# Shaping a nanobody interface against an iron-sulfur cluster assembly protein

The target was an iron-sulfur cluster assembly accessory protein from Candidatus Methanollivieraceae: MVTVTNRAADEIKKILEEEGKEDRLLRIYLAEVDYNGPRYALKLEKGISEDDVKVERNGIGVVFERSLEIELKESQIDYIDDSCGSGFAVRDQNVGGCGYNCGSCGRC

The starting binder was a nanobody (VHH): QVQLQESGGGLVQAGGSLRLSCAASGTIDPFDPMGWYRQAPGKQREWVAGIRGRSTTNYADFVKGRFTISRDNAKNTVFLQMNSLKPEDTAVYYCNRRIVSNGGGLGPWGKGTQVTVSS

Predicted starting complex, target first:
Amino acid sequence: MVTVTNRAADEIKKILEEEGKEDRLLRIYLAEVDYNGPRYALKLEKGISEDDVKVERNGIGVVFERSLEIELKESQIDYIDDSCGSGFAVRDQNVGGCGYNCGSCGRC
Amino acid sequence: QVQLQESGGGLVQAGGSLRLSCAASGTIDPFDPMGWYRQAPGKQREWVAGIRGRSTTNYADFVKGRFTISRDNAKNTVFLQMNSLKPEDTAVYYCNRRIVSNGGGLGPWGKGTQVTVSS
């Protein structure tokens, strides 16, 4: 099932505290699809429906559309700080071979 | 989906200042870290500055102290104030959200805004 790293959970809690919304849920949503595949992103959730899946991971309430459950099953929410800056990543832990690093490592 | 438009570039003498703008078509979520990037001819695109949440900022080592990233949530706009410009700052500047795909990279890039610093 989707996971949240310790680093990501800490950064999420900091942002929620800044926003005064410590009890809010965090939604994973499909932000875009391009030639590199789907791009999932995070946003504050206002409300959930029967078509949503809600889980708790690492002290963070996470929500996503049920239609995304299979694609997100092995995904990890991480906070990345590299030569291309800082940000959240929603990445499939089971991408084979070079996965996330092939062709794009070190590029912005 | 939020659309981003860069502006504010131009020609400036070394030591001068420019303020770049990144206008978003909609509300920028606190969980959408925003960044400025630049690409000089023949070089790889490189990260310049980032802002997340309300006011947490960070900068690449080469620009720290000269540039300031900020955001105006009422205008859905992110700014890059560039002071003490040097010829090596000449590049096309882009803004983008930090959304990492499974294949890597930051996703689609706009046209950017050209910054040219003359000696």
């Amino acid at each position: 099932m989707v996971t949240v790293t310790n680093r990501a959970a800490d950064e999420i809690k900091k942002i929620l505290e800044e926003e005064g919304k410590e009890d809010r849920l965090l939604r994973i949503y499909l932000a875009e699809v391009d030639y590199n595949g789907p791009r999932y992103a995070l946003k504050l959730e206002k409300g959930i429906s029967e078509d949503d899946v809600k889980v708790e991971r690492n002290g963070i309430g996470v929500v996503f559309e049920r239609s995304l459950e299979i694609e997100l099953k092995e995904s990890q929410i991480d906070y990345i700080d590299d030569s291309c800056g800082s940000g959240f990543a929603v990445r499939d832990q089971n991408v084979g071979g070079c996965g996330y690093n092939c062709g794009s490592c070190g590029r912005c | 989906q939020v659309q981003l438009q860069e502006s504010g570039g131009g020609l400036v003498q070394a030591g001068g200042s420019l303020r770049l703008s990144c206008a978003a078509s909609g509300t920028i979520d606190p969980f959408d870290p925003m960044g400025w990037y630049r690409q000089a001819p023949g070089k790889q695109r490189e990260w310049v500055a980032g802002i997340r949440g309300r006011s947490t900022t960070n900068y690449a080592d080469f620009v720290k102290g000269r540039f300031t990233i900020s955001r105006d949530n009422a205008k859905n706009t992110v700014f890059l104030q560039m002071n003490s410009l040097k010829p090596e700052d000449t590049a096309v500047y882009y803004c983008n959200r930090r959304i990492v795909s499974n294949g890597g990279g930051l996703g689609p890039w706009g046209k950017g805004t050209q910054v040219t610093v003359s000696s």

The site spanned a target helix carrying Glu11, Glu18 and Glu19, a hydrophobic pocket between that helix and the neighboring strands, a loop from Asp82 to Gly85, and strand surfaces around Arg39 and Ala89. Below, target residues are always labeled as such, and all others belong to the binder. Numbering is sequential along each chain and follows no antibody scheme.

Nothing was measured; every structure and outcome here was predicted by computation. Each round altered the running best, initially the starting nanobody, and its swaps were carried forward only if the prediction improved.

## The pocket under CDR1

Round 1 put leucine in place of Phe31, asparagine in place of Arg52, tryptophan in place of Val100 and isoleucine in place of Pro108. In short, worse binding was predicted. Phe31 had filled the pocket, whereas leucine no longer reached target Ile12, Leu16 or Leu26. Asn52 traded a salt bridge with target Glu11 for a hydrogen bond to target Ser86, Trp100 spread toward target Ile80, and Ile108 found no steady partner. The pose also shifted, so no single swap could be blamed.

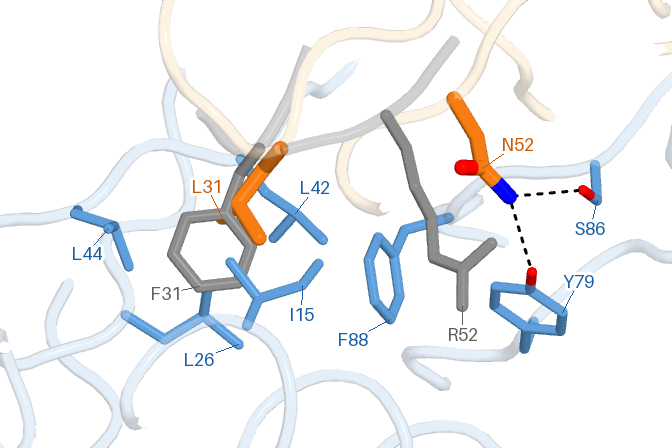
Leucine in place of Phe31 and asparagine in place of Arg52 near target Ile15, Tyr79 and Phe88, with old side chains gray, new ones orange and target residues blue. Dashes in these pictures mark polar contacts in a single prediction; the discussion ignores those that don't recur across predictions.

Round 2 put methionine in place of Phe31 and alanine in place of Gly53. This variant was computed to be a weaker binder than the running best. Methionine, hydrophobic but flexible, kept most of the ring's contacts while missing target Ile12 and Leu16. Ala53 gained a contact with target Ile15.

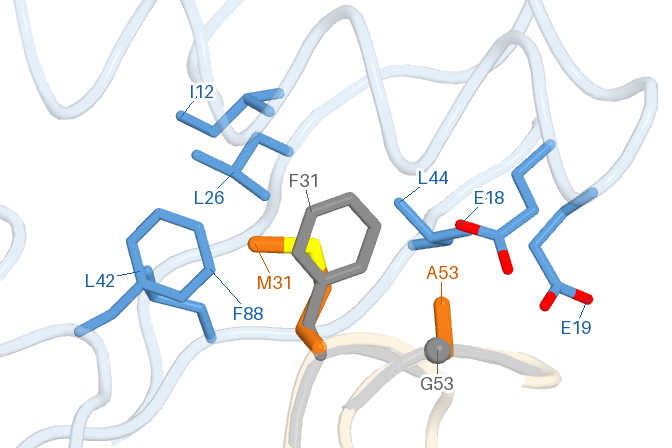
Methionine in place of Phe31 and alanine in place of Gly53, with target Ile12, Glu18 and Phe88.

Round 3 put tyrosine in place of both Phe31 and Arg97. Modeling suggested that the pair greatly loosened binding, and it yielded no reliable pose. Burying a hydroxyl in a hydrophobic pocket may have been costly, but Arg97, which had only grazed target Tyr29, changed too.

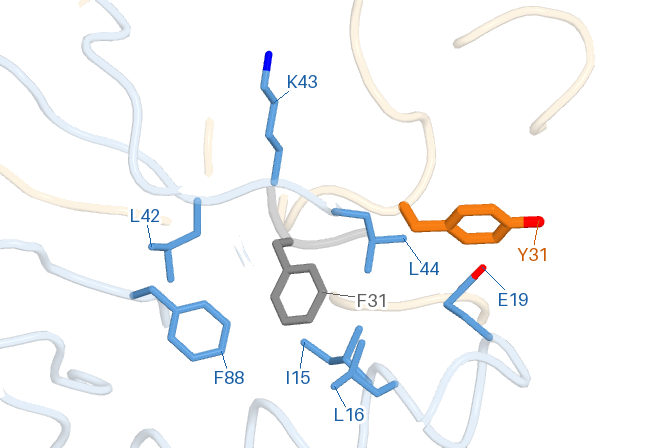
Tyrosine in place of Phe31, laid onto the earlier pose, with target Ile15, Leu16 and Leu44.

## CDR3 and the edges of the site

Round 4 put asparagine in place of Arg98 and isoleucine in place of Asn102. Predicted engagement of the target waned sharply. Arg98 had formed a salt bridge with target Asp82 and a hydrogen bond to the backbone of target Cys84, while Asn102 had bonded to the backbone of target Asp92. The swaps removed a charge and a polar amide, but no dependable pose showed what took over.

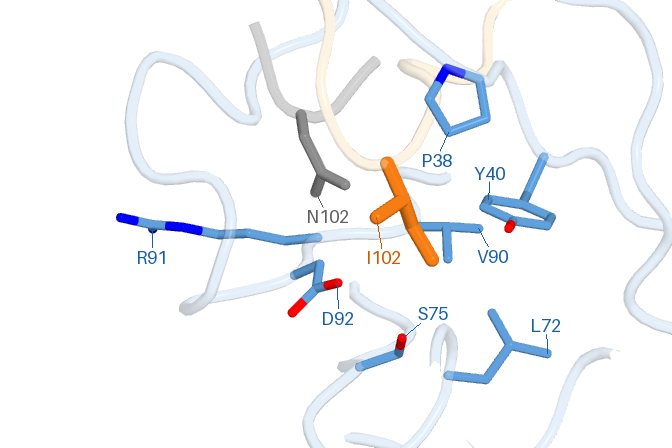
Isoleucine in place of Asn102, with target Val90, Arg91 and Asp92.

Round 5 put asparagine in place of both Asp29 and Ser101, leucine in place of Gly107 and tyrosine in place of Pro108. The prediction, briefly, was much worse binding. Asp29 had hydrogen-bonded to the backbone of target Leu44, and Ser101 had rested against target Arg39; the other two had hardly met the target. The variant could not be placed with confidence, leaving the cause open.

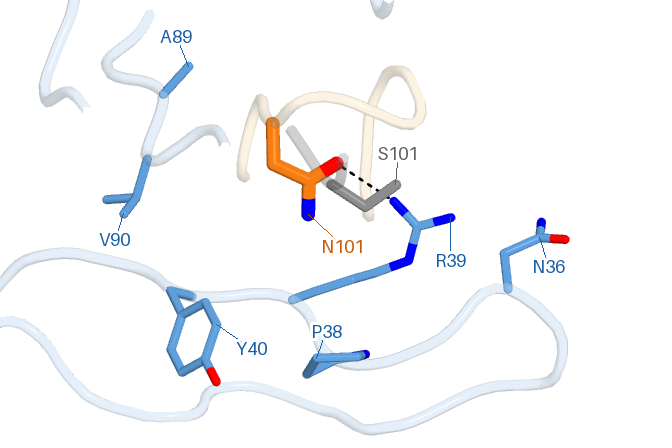
Asparagine in place of Ser101, with target Asn36, Pro38 and Arg39.

Round 6 put methionine in place of Gly53, lysine in place of Arg97, asparagine in place of Gly103 and alanine in place of Gly105. The result was a far weaker predicted binder, with no trustworthy pose. Only Gly105 had made a definite contact, a backbone hydrogen bond to target Arg39. Glycine permits unusual backbone angles, so replacing three may have disturbed the loops.

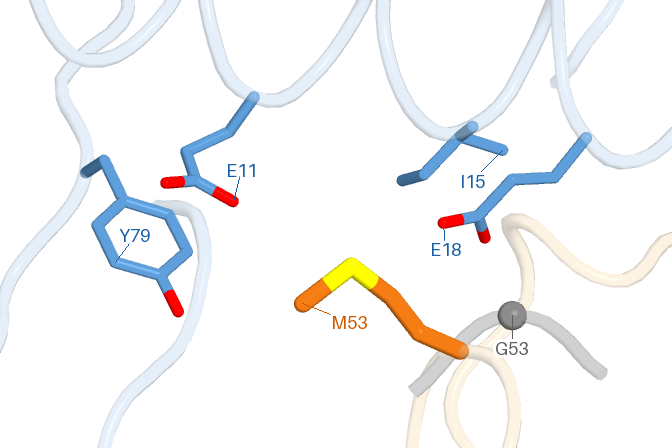
Methionine in place of Gly53, with target Glu11, Ile15, Glu18 and Tyr79.

## The pocket and the target's Asp82 loop

Round 7 put alanine in place of Phe31, asparagine in place of Asp32, tyrosine in place of Arg54 and serine in place of Gly105. The modeled complex suggested about the same binding, and the running best stayed. Ala31 touched only target Leu44, and Tyr54 lost the salt bridge to target Glu19. Ser105 kept its backbone bond, Asn32 gained a hydrogen bond to the backbone of target Leu42, and Pro33 reached target Phe88. These gains may have compensated; pocket filling alone evidently did not decide the outcome.

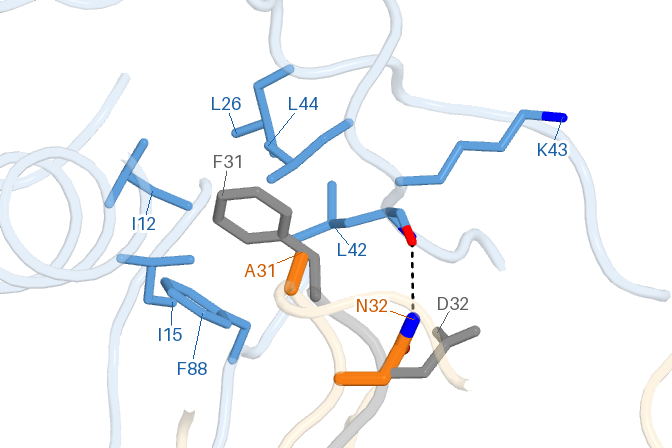
Alanine in place of Phe31 and asparagine in place of Asp32, with target Leu42, Leu44 and Phe88.

Round 8 put tyrosine in place of Arg98 and glutamine in place of Gly107. Computed engagement fell steeply. Tyrosine could not supply the charge that had paired with target Asp82, and glutamine added bulk where glycine had brushed target Arg39. Without a credible pose, neither explanation could be checked.

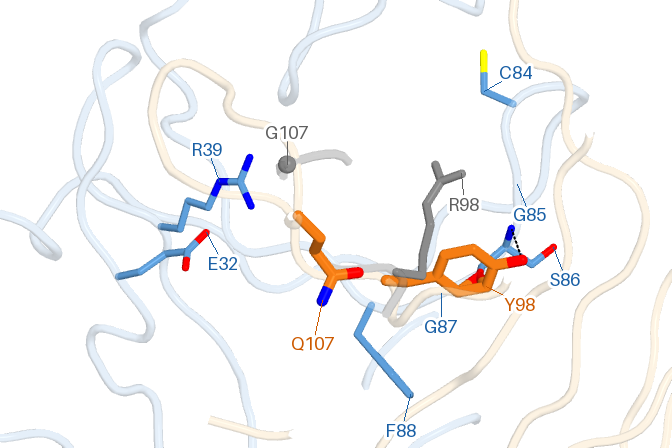
Tyrosine in place of Arg98 and glutamine in place of Gly107, with target Arg39, Cys84 and Ser86.

Round 9 put methionine in place of Phe31, glutamine in place of Arg54, tyrosine in place of Arg98 and phenylalanine in place of Leu106. In sum, binding was expected to be far worse. Met31 again missed part of the pocket, and Gln54 and Tyr98 only skimmed the target, although Phe106 gained a backbone bond to target Arg39. Losing the salt bridges to target Glu19 and Asp82 together plausibly contributed.

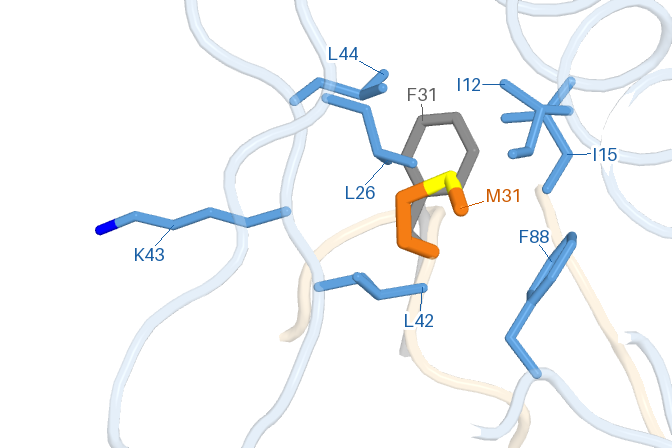
Methionine in place of Phe31, with target Ile12, Leu26 and Phe88.

Round 10 put tyrosine in place of both Phe31 and Thr56. This variant was modeled as a much weaker binder and had no settled pose. Thr56 had hydrogen-bonded to target Glu18. The resemblance to round 3 cast suspicion on Tyr31 without isolating it.

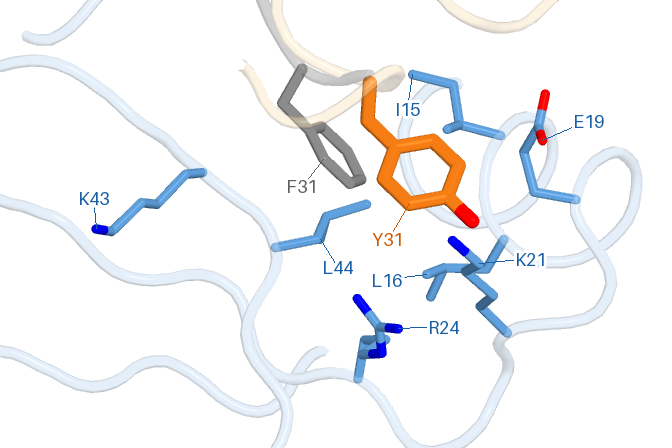
Tyrosine in place of Phe31, with target Leu16, Glu19 and Leu44.

Round 11 put lysine in place of Arg54 and tyrosine in place of Arg98. The model indicated looser binding. Lys54 kept a backbone bond to target Glu18 but, despite its charge, lost the salt bridge to target Glu19. Tyr98 this time lay along the target loop and hydrogen-bonded to its Asp82, replacing a second ion pair with a neutral donor.

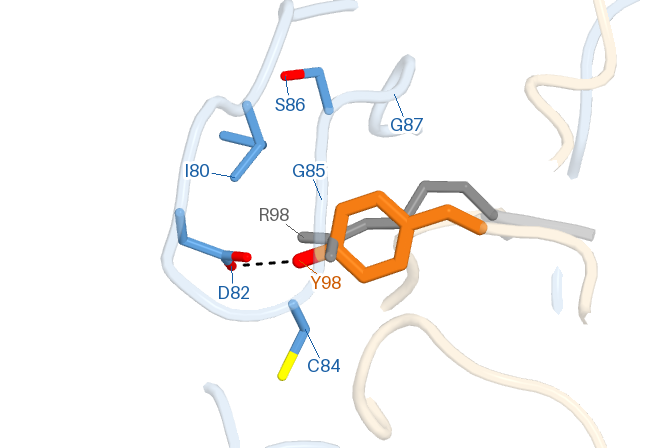
Tyrosine in place of Arg98, with target Asp82, Cys84 and Ser86.

## CDR2 on the helix, with its neighboring loops

Round 12 put proline in place of both Arg54 and Gly104. Predicted engagement dropped greatly, and no reliable pose emerged. Arg54 had held target Glu18 and Glu19, while Gly104 had lightly touched target Asn36 and Arg39. Proline restricts the backbone and lacks an amide hydrogen, so altered loop shapes may have compounded the lost charge.

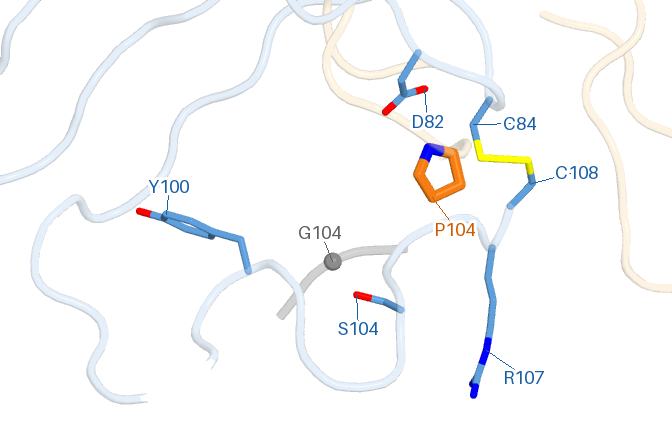
Proline in place of Gly104, laid onto the earlier pose, with target Tyr100, Ser104 and Arg107.

Round 13 put tyrosine in place of Phe31, asparagine in place of Asp32, threonine in place of Arg54 and valine in place of Pro108. The computed verdict was far worse binding. Threonine could not reproduce the salt bridge to target Glu19. Once more a Tyr31 variant could not be placed, consistent with the pocket disfavoring a hydroxyl.

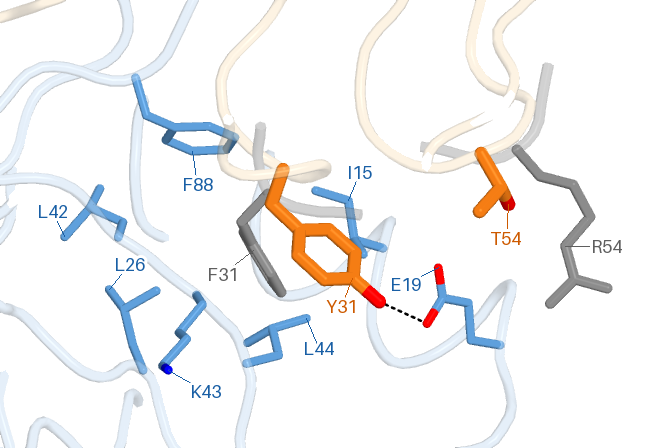
Tyrosine in place of Phe31 and threonine in place of Arg54, with target Ile15, Glu19 and Phe88.

Round 14 put tyrosine in place of Thr56 and aspartate in place of Arg98. The variant was a weaker predicted binder than the running best. In a shifted pose, Tyr56 exchanged a hydrogen bond for packing against target Lys14, Ile15 and Glu18. Asp98 kept almost none of arginine's contacts, perhaps because it was short and shared the charge of target Asp82.

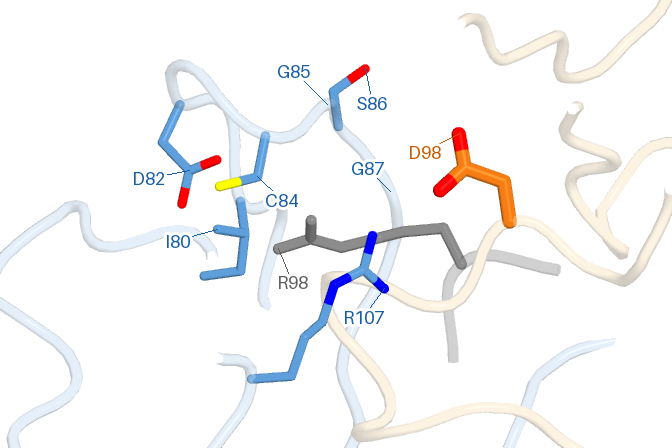
Aspartate in place of Arg98, with target Asp82, Ser86 and Arg107.

Round 15 put lysine in place of Thr56 and tyrosine in place of Gly105. The modeled complex pointed to looser binding. Lys56 lost the hydrogen bond to target Glu18 and formed no salt bridge with the nearby glutamates. Tyr105 leaned on target Asn101, but neither it nor Ile99 retained a backbone bond to target Arg39. The lost hydrogen bonds may have outweighed the new packing.

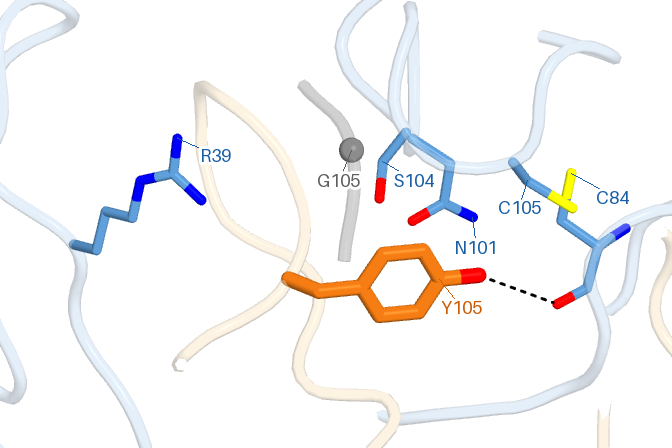
Tyrosine in place of Gly105, with the old binder laid onto the new pose, beside target Arg39 and Asn101.

## Across the helix and the loop

Round 16 put valine in place of Arg52 and tyrosine in place of Arg98. Predicted engagement intensified, and this variant became the running best. Val52 gave up the salt bridge to target Glu11 but removed a positive charge near target Lys14, and it nestled against target Ile15, Tyr79 and Phe88. Tyr98 made the same contacts as in round 11, suggesting that the difference lay in Val52, in retaining Arg54, or in both.

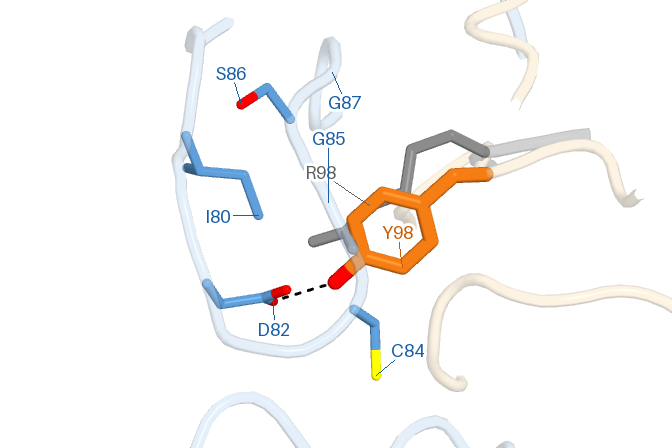
Tyrosine in place of Arg98, with target Asp82, Cys84, Gly85 and Ser86.

Round 17, built on Val52 and Tyr98, put tyrosine in place of Arg54 and valine in place of Ile99. Put simply, worse binding was predicted, and neither swap was kept. Tyr54 replaced the salt bridge to target Glu19 with a hydrogen bond. Val99 touched target Arg39 but lost the backbone bond to it, along with packing against target Ala41. The pose shifted, and Val52 left target Ile15, so the cost may have been spread across the interface.

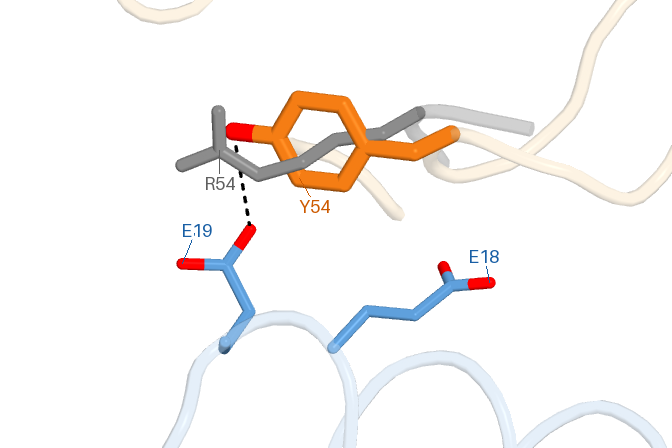
Tyrosine in place of Arg54, with target Glu18 and Glu19.

Round 18 put valine in place of both Pro30 and Pro33, arginine in place of Val52 and arginine in place of Tyr98. The variant was computed to be a stronger binder and became the running best. Both valines kept the prolines' contacts, with Val30 adding target Ile15 and Val33 adding target Ser86. The restored Arg52 now paired with both target Glu11 and Glu18. Arg98 regained its salt bridge to target Asp82 and bonded to the backbone of target Cys84 and Gly85.

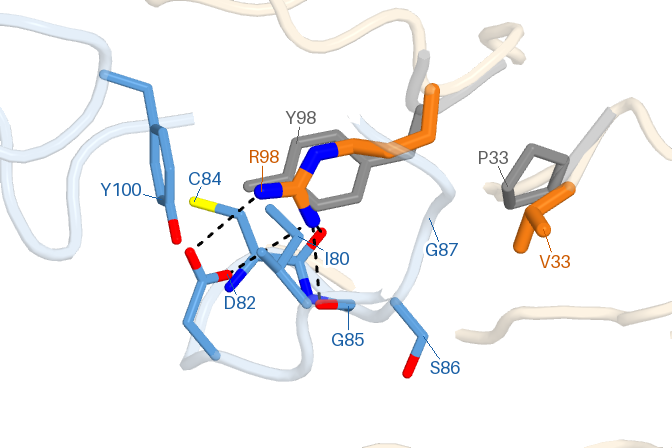
Arginine in place of Tyr98 and valine in place of Pro33, with target Asp82, Ser86 and Gly87.

## The whole interface

The overall best design came from round 18: QVQLQESGGGLVQAGGSLRLSCAASGTIDVFDVMGWYRQAPGKQREWVAGIRGRSTTNYADFVKGRFTISRDNAKNTVFLQMNSLKPEDTAVYYCNRRIVSNGGGLGPWGKGTQVTVSS

It was predicted to bind far better than the start, with a confidently modeled interface. Because both arginines had returned, only Val30 and Val33 distinguished it from the starting nanobody. The net gain therefore belonged to that pair, though neither was tested alone. Added packing and a less constrained CDR1 backbone were plausible reasons.

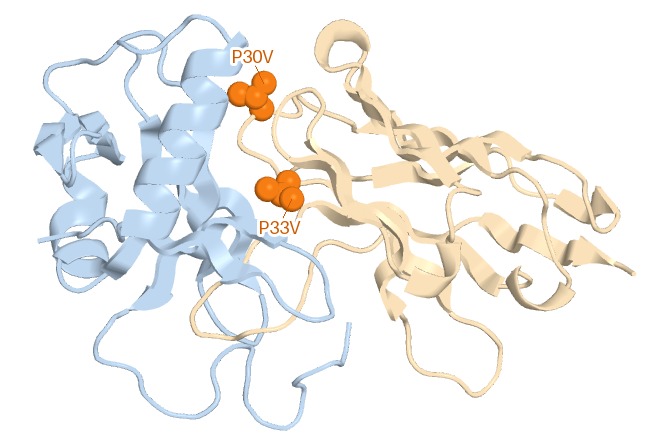
The final complex, with the target pale blue, the binder pale orange and side chains that differ from the start as orange spheres.

For this target, the predictions favored a hydrophobic CDR1, with Phe31 in the pocket and valines at positions 30 and 33. Along the target's acidic helix they favored Arg52, Arg54 and a small hydrogen-bonding residue, Thr56. Arg98 suited the target's Asp82 loop, although valine at 52 together with tyrosine at 98 offered an alternative. The glycine-rich stretch of CDR3 supplied backbone hydrogen bonds to target Asn36 and Arg39.

The predictions disfavored variants with tyrosine at 31, aspartate at 98, long or bulky residues at 56, or bulky or rigid replacements for the CDR3 glycines, and no variant lacking Arg54 improved. Since swaps always came in groups, these cautions applied to combinations and only by inference to single residues.